A leucine on a strand is the landmark of this site on a DUF835 domain-containing protein from Methanocorpusculaceae. Beside it lie a helical face of mixed aromatic and charged residues and a histidine-bearing loop. The structures and binding outcomes here come from computational prediction, not experiment.

Target sequence: MQAMDRDDGRTQLSVSVATKQRMLSRKKEHQTYDEVLKFLLDTIEVGDDGNEYGVIFLHTIPVDGEMKKLRSPLPLILNIAENGYIQLANTEYSILVSLPTLKEAVDEAQRQFADGLVFFNNPDLHLSPAARERGKHFRDAVVM

Starting minibinder: DYFELQEKFQSLSPEERKEAVKKFLSENADIFFDDDPSENDFEKLFRFMNRFFSFFIIFIGGR

Co-folded model of the target and the binder:
Amino acid sequence: MQAMDRDDGRTQLSVSVATKQRMLSRKKEHQTYDEVLKFLLDTIEVGDDGNEYGVIFLHTIPVDGEMKKLRSPLPLILNIAENGYIQLANTEYSILVSLPTLKEAVDEAQRQFADGLVFFNNPDLHLSPAARERGKHFRDAVVM
Amino acid sequence: DYFELQEKFQSLSPEERKEAVKKFLSENADIFFDDDPSENDFEKLFRFMNRFFSFFIIFIGGR
Repeated sequence: MQAMDRDDGRTQLSVSVATKQRMLSRKKEHQTYDEVLKFLLDTIEVGDDGNEYGVIFLHTIPVDGEMKKLRSPLPLILNIAENGYIQLANTEYSILVSLPTLKEAVDEAQRQFADGLVFFNNPDLHLSPAARERGKHFRDAVVM
Repeated sequence: DYFELQEKFQSLSPEERKEAVKKFLSENADIFFDDDPSENDFEKLFRFMNRFFSFFIIFIGGR
């Protein structure tokens, strides 16, 4: 058992090396570890009605076997369901994912984006003007 | 909530889900295609909707 801090309400946490490295990768030079954790927890706990909400960002998507960069990081609303499944949503690009792990959910969100990009930009389809505009919406999000 | 709607559709049998998609496409083809869609157009859209169910869910949930 590790020693506890005194009156300032500080304590010690045991975390894996990998988890600590992930925290350090997000820590700004002027932040303490406590400030990074508070920010992350506050972001998750901003939801109402007891729901846990967060935001994660997609930076790349798979196009023709290559990972292409998005012009701006795409925000996905993160919710953790009662059964522990990770839910990710972005209605602008019709992303709606519910899967057991974050990695699976992120991979699926990337695939859903790519599927929309491919479909609405398929030159062999007789798409309506509205569908073609949606295709442009997808293309404009990708750096090429 | 789109996730509640998604769960509702996922509780349907595979056949029931496919029939719901077919009905949606037959009623809403003009949203996706110009005035003379081919069989290939419908096959691609049907395959897309079955694979990318979130688009279907978000569209019907927004009505």

Residues numbered up to 63 below are the binder's, and higher numbers are the target's. Initially, binder helices 1 and 4 surround Leu96, helix 3 lies against Phe119 and Phe120, and the end of helix 2 and the following loop meet His126 and Ser128. Each variant is built from, and compared with, the best design so far, called the template.

## Variant 1

The edits are lysine 22 to arginine, phenylalanine 33 to leucine and phenylalanine 55 to glutamate. The predicted effect is strongly positive, and this becomes the template.

In helix 4, Phe55 lay against the target's Ser94, Phe120 and Arg134. Glu55 keeps these neighbours, adding a hydrogen bond to Ser94 and a salt bridge with Arg134. An acid plausibly suits this polar spot better, though the edits are not tested separately. Leu33 only grazes the loop where phenylalanine rested on Leu127, and position 22 has no lasting contact.

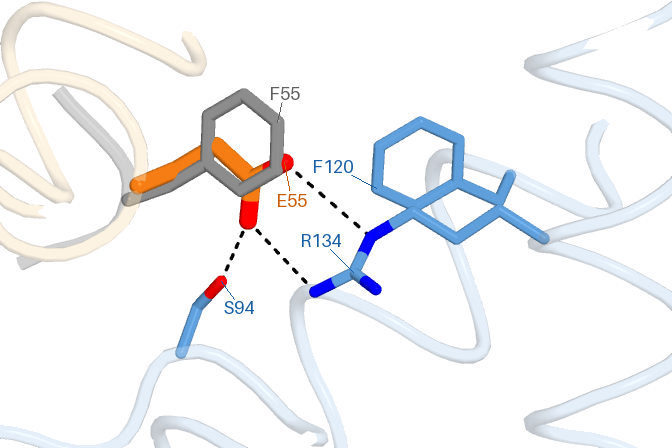
Phenylalanine 55 to glutamate, with the old side chain gray, the new one orange and the target's Ser94, Phe120 and Arg134 blue. Only one of the repeated predictions is pictured each time, with dashes for its possible hydrogen bonds; the text goes by what most predictions agree on, which may be fewer bonds.

## Variant 2

Glutamine 6 goes to leucine and aspartate 34 to glutamate. Together they have a positive predicted effect, and both are carried forward.

In helix 1, Leu6 gives up a hydrogen bond to the backbone of Leu96 but offers its side chain a nonpolar partner. Glu34 retains the aspartate's backbone bond with His126 and salt bridge with Arg132. Elsewhere, Asp41 reaches Leu125 and Phe52 reaches Glu108. Either edit could be responsible.

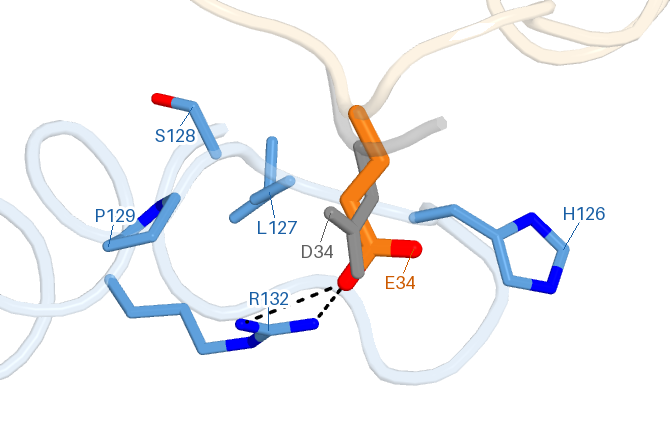
Aspartate 34 to glutamate, beside the target's His126, Ser128 and Arg132.

## Variant 3

Changing leucine 33 to isoleucine and leucine 45 to methionine has a strongly negative predicted effect. The template stays.

Ile33 settles against His126, while Met45 touches Phe119 as leucine did. Contacts lapse between Glu34 and His126, Asp41 and Leu125, and Phe48 and Gly116. Branching near the backbone may shift the binder's loop, or the flexible methionine may seat helix 3 less well.

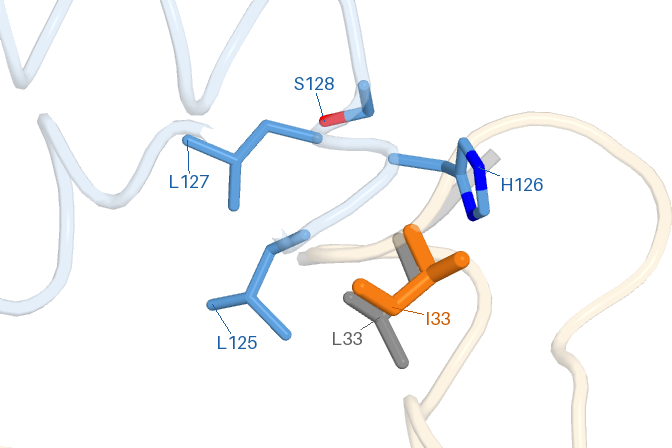
Leucine 33 to isoleucine, with the target's Leu125 through Ser128.

## Variant 4

This variant takes phenylalanine 3 to tyrosine, glutamate 55 to tyrosine and isoleucine 58 to phenylalanine. Its predicted effect is negative, so none is kept.

Tyr3 hydrogen bonds to the backbone of Leu88 but loses Ala89 and Ser98. Tyr55 trades the Arg134 salt bridge for a hydrogen bond and no longer bonds to Ser94. Phe58 adds contact with Ile95 and Leu96. The losses at positions 3 and 55 may outweigh that extra coverage.

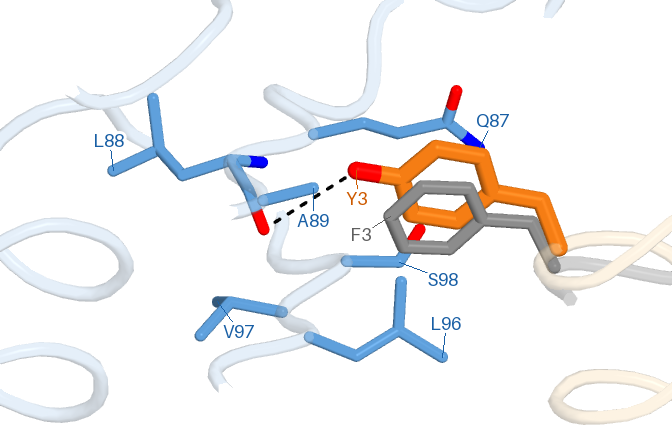
Phenylalanine 3 to tyrosine, near the target's Gln87, Leu88, Ala89, Leu96 and Ser98.

## Variant 5

With tyrosine 2 to threonine, glutamate 7 to aspartate and serine 54 to glutamate, the predicted effect is negative and large. The edits are dropped.

Thr2 still meets Leu96 but no longer Thr91. Glu54 loses the serine's hydrogen bond to the backbone of Ser94 and puts a charge beside nonpolar Leu96, both plausible costs. Position 7, previously unengaged, gains a hydrogen bond to Gln87, apparently without compensating.

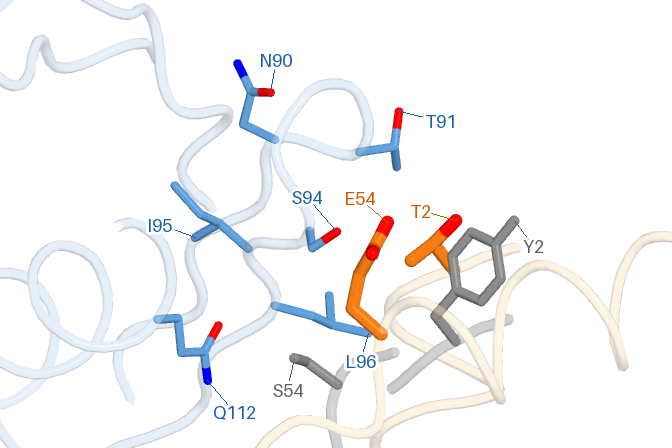
Serine 54 to glutamate and tyrosine 2 to threonine, around the target's Thr91, Ser94 and Leu96.

## Variant 6

Aspartate 30 to asparagine is paired with lysine 44 to arginine. The predicted effect is neutral, leaving the template in place.

Either residue at position 30 only brushes Ser128. In helix 3, Arg44 lies against Leu125 as lysine did, with the same charge and a similar hydrocarbon stem.

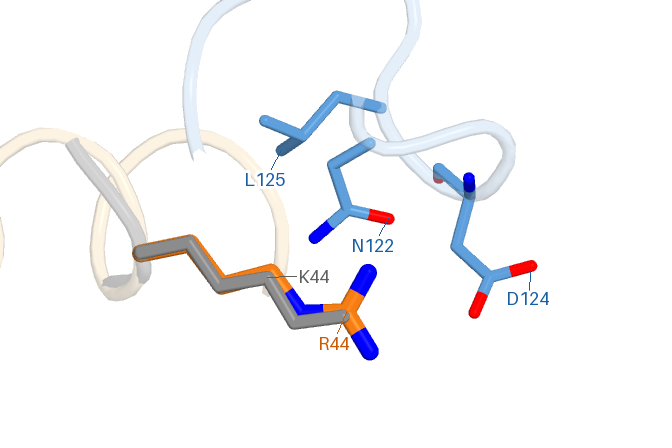
Lysine 44 to arginine, beside the target's Asn122, Asp124 and Leu125.

## Variant 7

Here the edits are isoleucine 31 to leucine and isoleucine 58 to tyrosine. The predicted effect is positive, making this the new template.

Position 31 bonds to Ser128 through its backbone, as before. Tyr58 extends the isoleucine's contact with Thr91 and Ser94 to Ile95 and Leu96, and hydrogen bonds to the backbone of Ile95, while Tyr2 loses Thr91. A ring that covers the strand and also bonds to it is the likelier source of the gain, although it is not isolated.

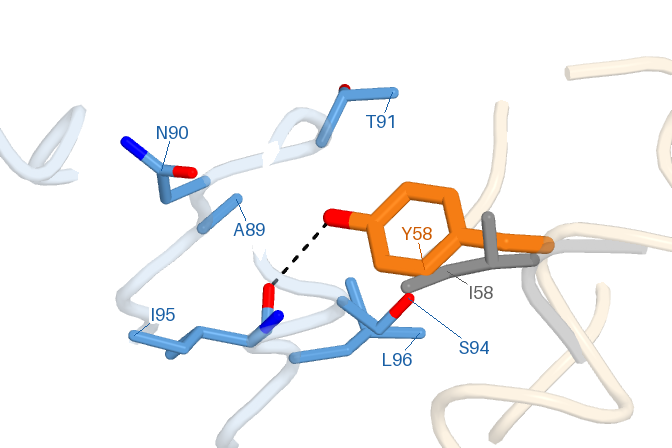
Isoleucine 58 to tyrosine, against the target's Thr91, Ser94, Ile95 and Leu96.

## Variant 8

For aspartate 41 to glutamate with serine 54 to glutamine, the predicted effect is strongly negative. The template stands.

No reliable binding arrangement emerges, so the new contacts are unknown. In the template, Asp41 of helix 3 lies against Leu125 and hydrogen bonds to His126, while Ser54 bonds to the backbone of Ser94. Longer side chains could upset either close fit.

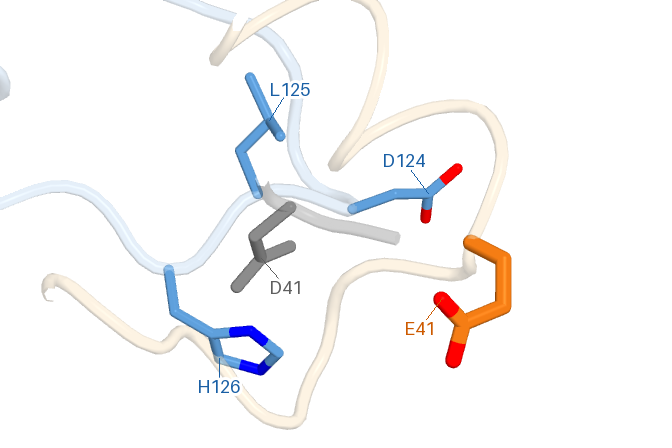
Aspartate 41 to glutamate, laid onto the template's pose near the target's Asp124, Leu125 and His126.

## Variant 9

Glutamate 27 to lysine, lysine 44 to alanine and serine 54 to glutamine have a negative predicted effect and are not retained.

Gln54 exchanges the Ser94 backbone bond for a hydrogen bond to Gln112, perhaps a poorer anchor. Ala44 still touches Leu125, and position 27 remains unengaged. Binder Arg51 now sits near the target's like-charged Arg111, and Phe52 loses Glu108.

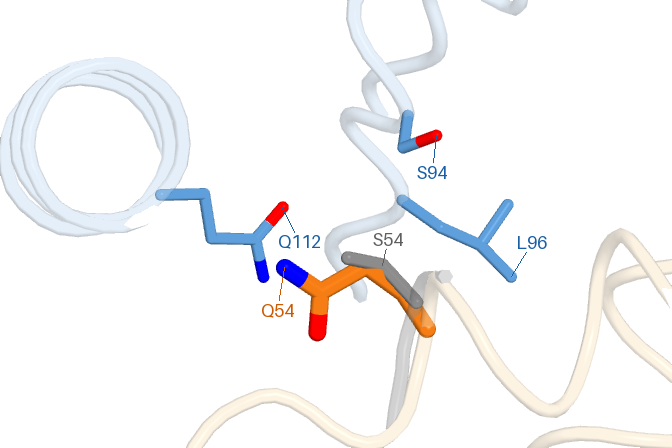
Serine 54 to glutamine, with the target's Ser94, Leu96 and Gln112.

## Variant 10

The edits are glutamate 34 to serine, lysine 44 to phenylalanine and arginine 51 to leucine. A negative effect is predicted, and the template is unchanged.

Ser34 adds a hydrogen bond to the backbone of His126 but cannot form the salt bridge with Arg132. Leu51 forfeits the one with Asp115 and merely skims Arg111. Phe44 keeps the Leu125 contact. The missing charge pairs are the likely cost.

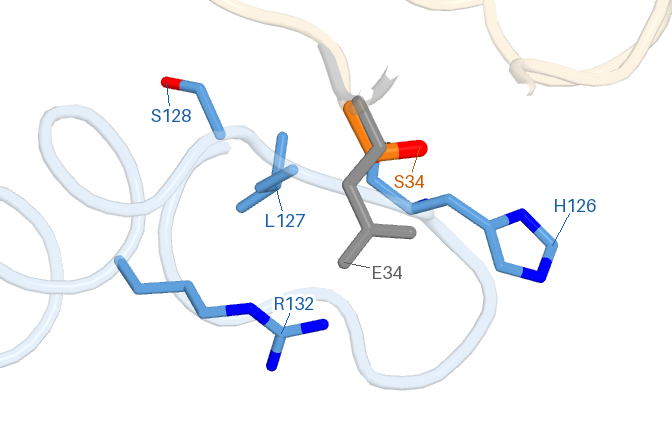
Glutamate 34 to serine, near the target's His126, Ser128 and Arg132.

## Variant 11

Tyrosine 2 goes to leucine, leucine 33 to tyrosine and glutamate 55 to lysine. The predicted effect is heavily negative, and all are discarded.

Lys55 abandons Ser94, Phe120 and Arg134 to lie against Asp115, as might be expected if the arginine repels it. Leu2 still touches Leu96. Tyr33 rests against Leu125 and Leu127, while Glu34 loses its packing with His126. The charge reversal is a plausible cause, but the others may contribute.

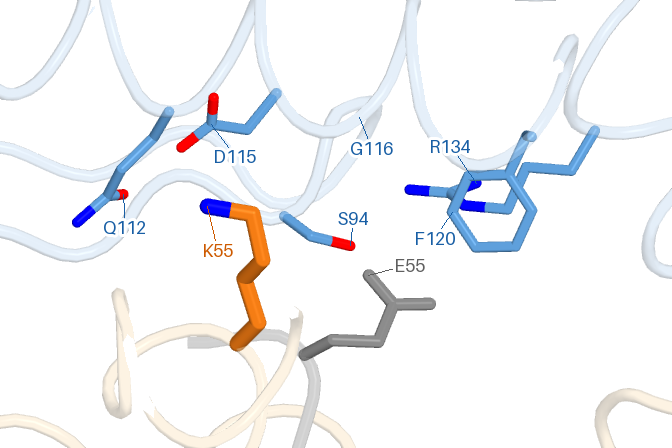
Glutamate 55 to lysine, among the target's Ser94, Asp115, Phe120 and Arg134.

## Variant 12

Combining lysine 44 to alanine, phenylalanine 52 to asparagine and serine 54 to glutamine leaves the prediction essentially unchanged. The template is kept.

Loop residue Phe52 spanned Glu108, Arg111, Gln112 and Asp115. Asn52 covers less but hydrogen bonds to Asp115, which may suit this polar surface. Ala44 stays against Leu125. Here Gln54 preserves the Ser94 backbone bond, so glutamine can be accommodated, perhaps helped by its smaller neighbour.

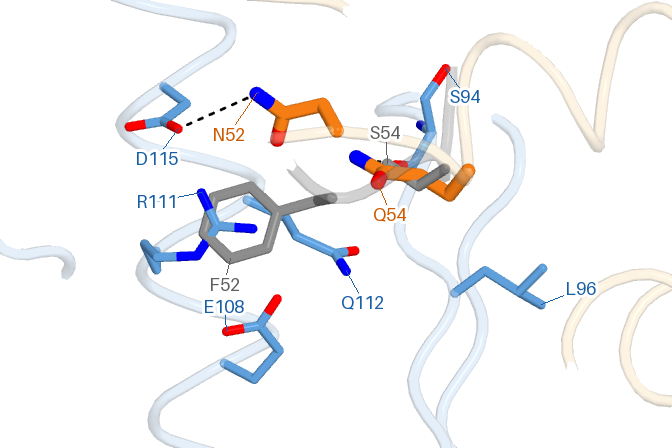
Phenylalanine 52 to asparagine and serine 54 to glutamine, with the target's Ser94, Gln112 and Asp115.

## Variant 13

Aspartate 30 to glycine and serine 54 to glutamine give a negative predicted effect, and neither is adopted.

As in variant 9, Gln54 bonds to Gln112 in place of the Ser94 backbone. Phe52 shifts from Glu108 and Arg111 toward Ser94 and Gly116. Gly30 remains marginal to the interface, though glycine could loosen helix 2.

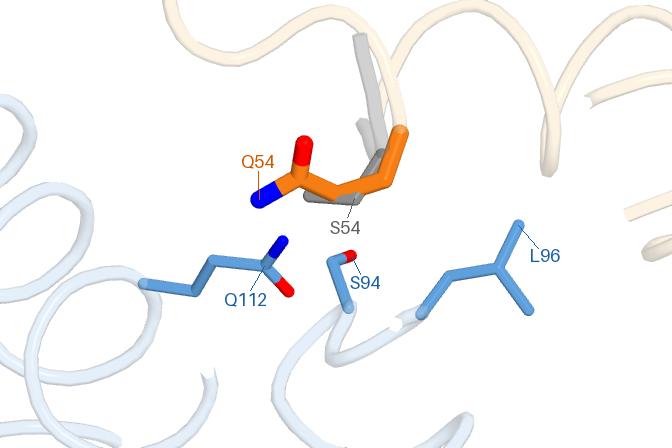
Serine 54 to glutamine, beside the target's Ser94, Leu96 and Gln112.

## Variant 14

The edits are tyrosine 2 to alanine and glutamate 27 to lysine. Their predicted effect is large and negative, so the template remains.

Ala2 still touches Leu96, but a methyl group presumably covers it far less than a ring. Lys27 makes no lasting contact. Phe52 loses Glu108 and Arg51 approaches Arg111. The contacts alone do not explain so large a drop.

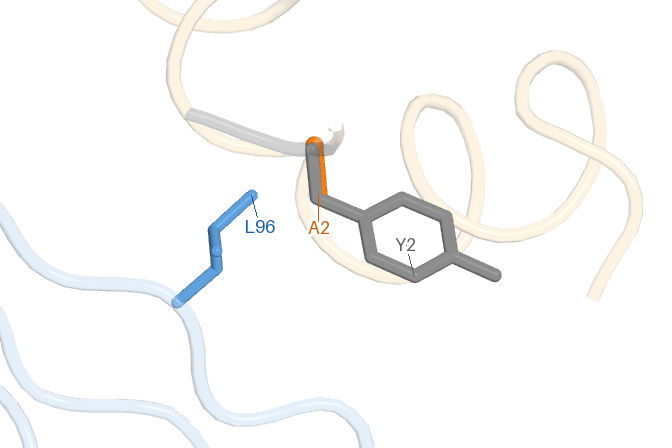
Tyrosine 2 to alanine, next to the target's Leu96.

## Variant 15

This variant combines aspartate 41 to glutamate, serine 54 to glutamine and tyrosine 58 to arginine. The predicted effect is sharply negative, and it is set aside.

The binder has no dependable placement. Arg58 removes the ring that covered Ile95 and Leu96, but the other edits already had this result in variant 8. Since Gln54 yields a defined complex elsewhere, suspicion falls on Glu41.

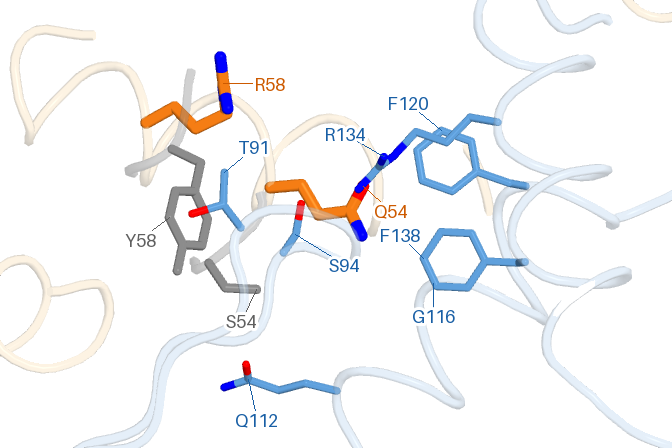
Tyrosine 58 to arginine and serine 54 to glutamine, laid onto the template's pose near the target's Thr91, Ser94 and Arg134.

## Variant 16

With tyrosine 2 to phenylalanine, phenylalanine 3 to isoleucine and glutamate 34 to glycine, the predicted effect is negative. The template holds.

Phe2 maintains contact with Leu96. Ile3 keeps Gln87 and Leu96 but misses Leu88, Ala89 and Ser98. Gly34 retains only the backbone bond with His126, losing the Arg132 salt bridge. Both reduced strand coverage and the missing acid could matter.

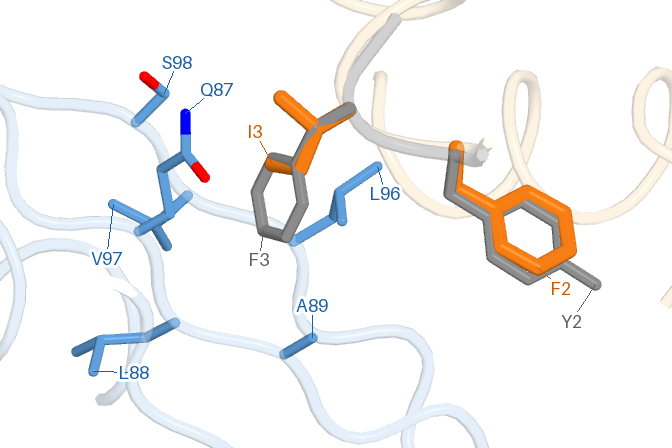
Phenylalanine 3 to isoleucine and tyrosine 2 to phenylalanine, over the target's Gln87, Ala89, Leu96 and Ser98.

## Variant 17

Phenylalanine 3 to leucine, phenylalanine 32 to leucine and aspartate 41 to threonine have a strongly negative predicted effect. They are not carried forward.

The modelled position is too uncertain to read contacts from. The edits remove the ring over the target's strands, the ring against Phe120 and the acid bonded to His126, and their costs cannot be separated.

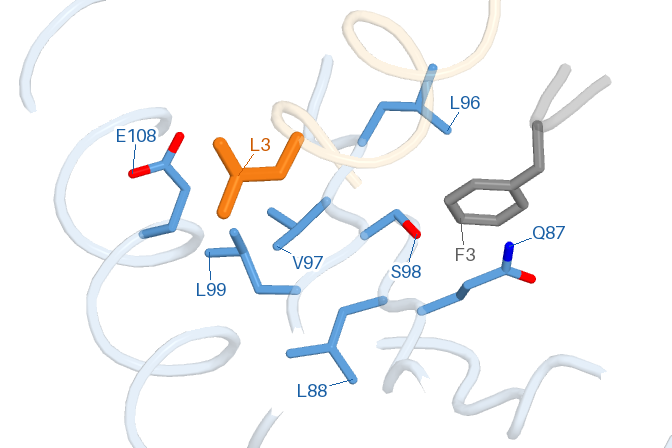
Phenylalanine 3 to leucine, laid onto the template's pose near the target's Gln87, Leu96 and Ser98.

## The resulting design

Variant 7 is the best overall, with a confidently modelled interface and a strongly positive predicted effect relative to the start. It carries Leu6, Arg22, Leu31, Leu33, Glu34, Glu55 and Tyr58.

Final sequence: DYFELLEKFQSLSPEERKEAVRKFLSENADLFLEDDPSENDFEKLFRFMNRFFSEFIYFIGGR

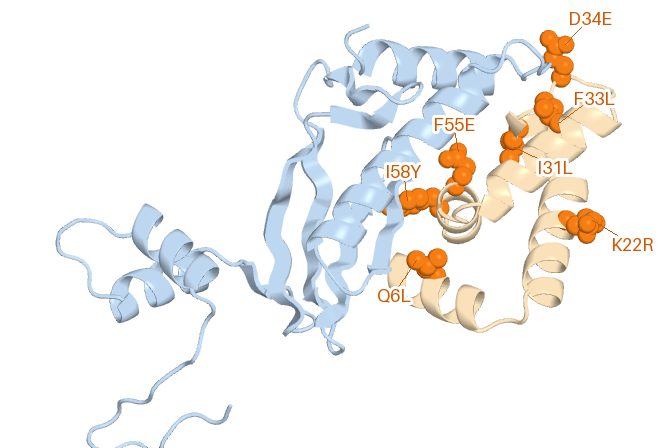
The whole final complex, with the target pale blue, the binder pale orange and side chains that differ from the start as orange spheres.

## What the target wants

Most edits came in groups, so these preferences are inferences. The predictions favor nonpolar cover around the target's Leu96, from binder Tyr2, Phe3, Leu6, Ile57 and Tyr58, with hydrogen bonds from Tyr58 and Ser54 to the backbone of Ile95 and Ser94. Binder Phe32, Leu45 and Phe48 cover the patch formed by Phe119 and Phe120, although Phe48, like Ile57, is never varied.

Around these patches, the predictions favor matched polar partners: acids at binder positions 34 and 55 for Arg132 and Arg134, Asp41 for His126, and Arg51 for Asp115. The backbone of binder residues 31, 32 and 34 holds the target's loop, with leucine preferred at 33. Positions 44 and 52 appear more tolerant.

They disfavor giving up the rings at positions 2 and 3, removing or reversing the acids at 34 and 55, and losing the backbone bond made by 54. Replacing Asp41 looks especially risky, since every variant that does so lacks a reliable modelled complex.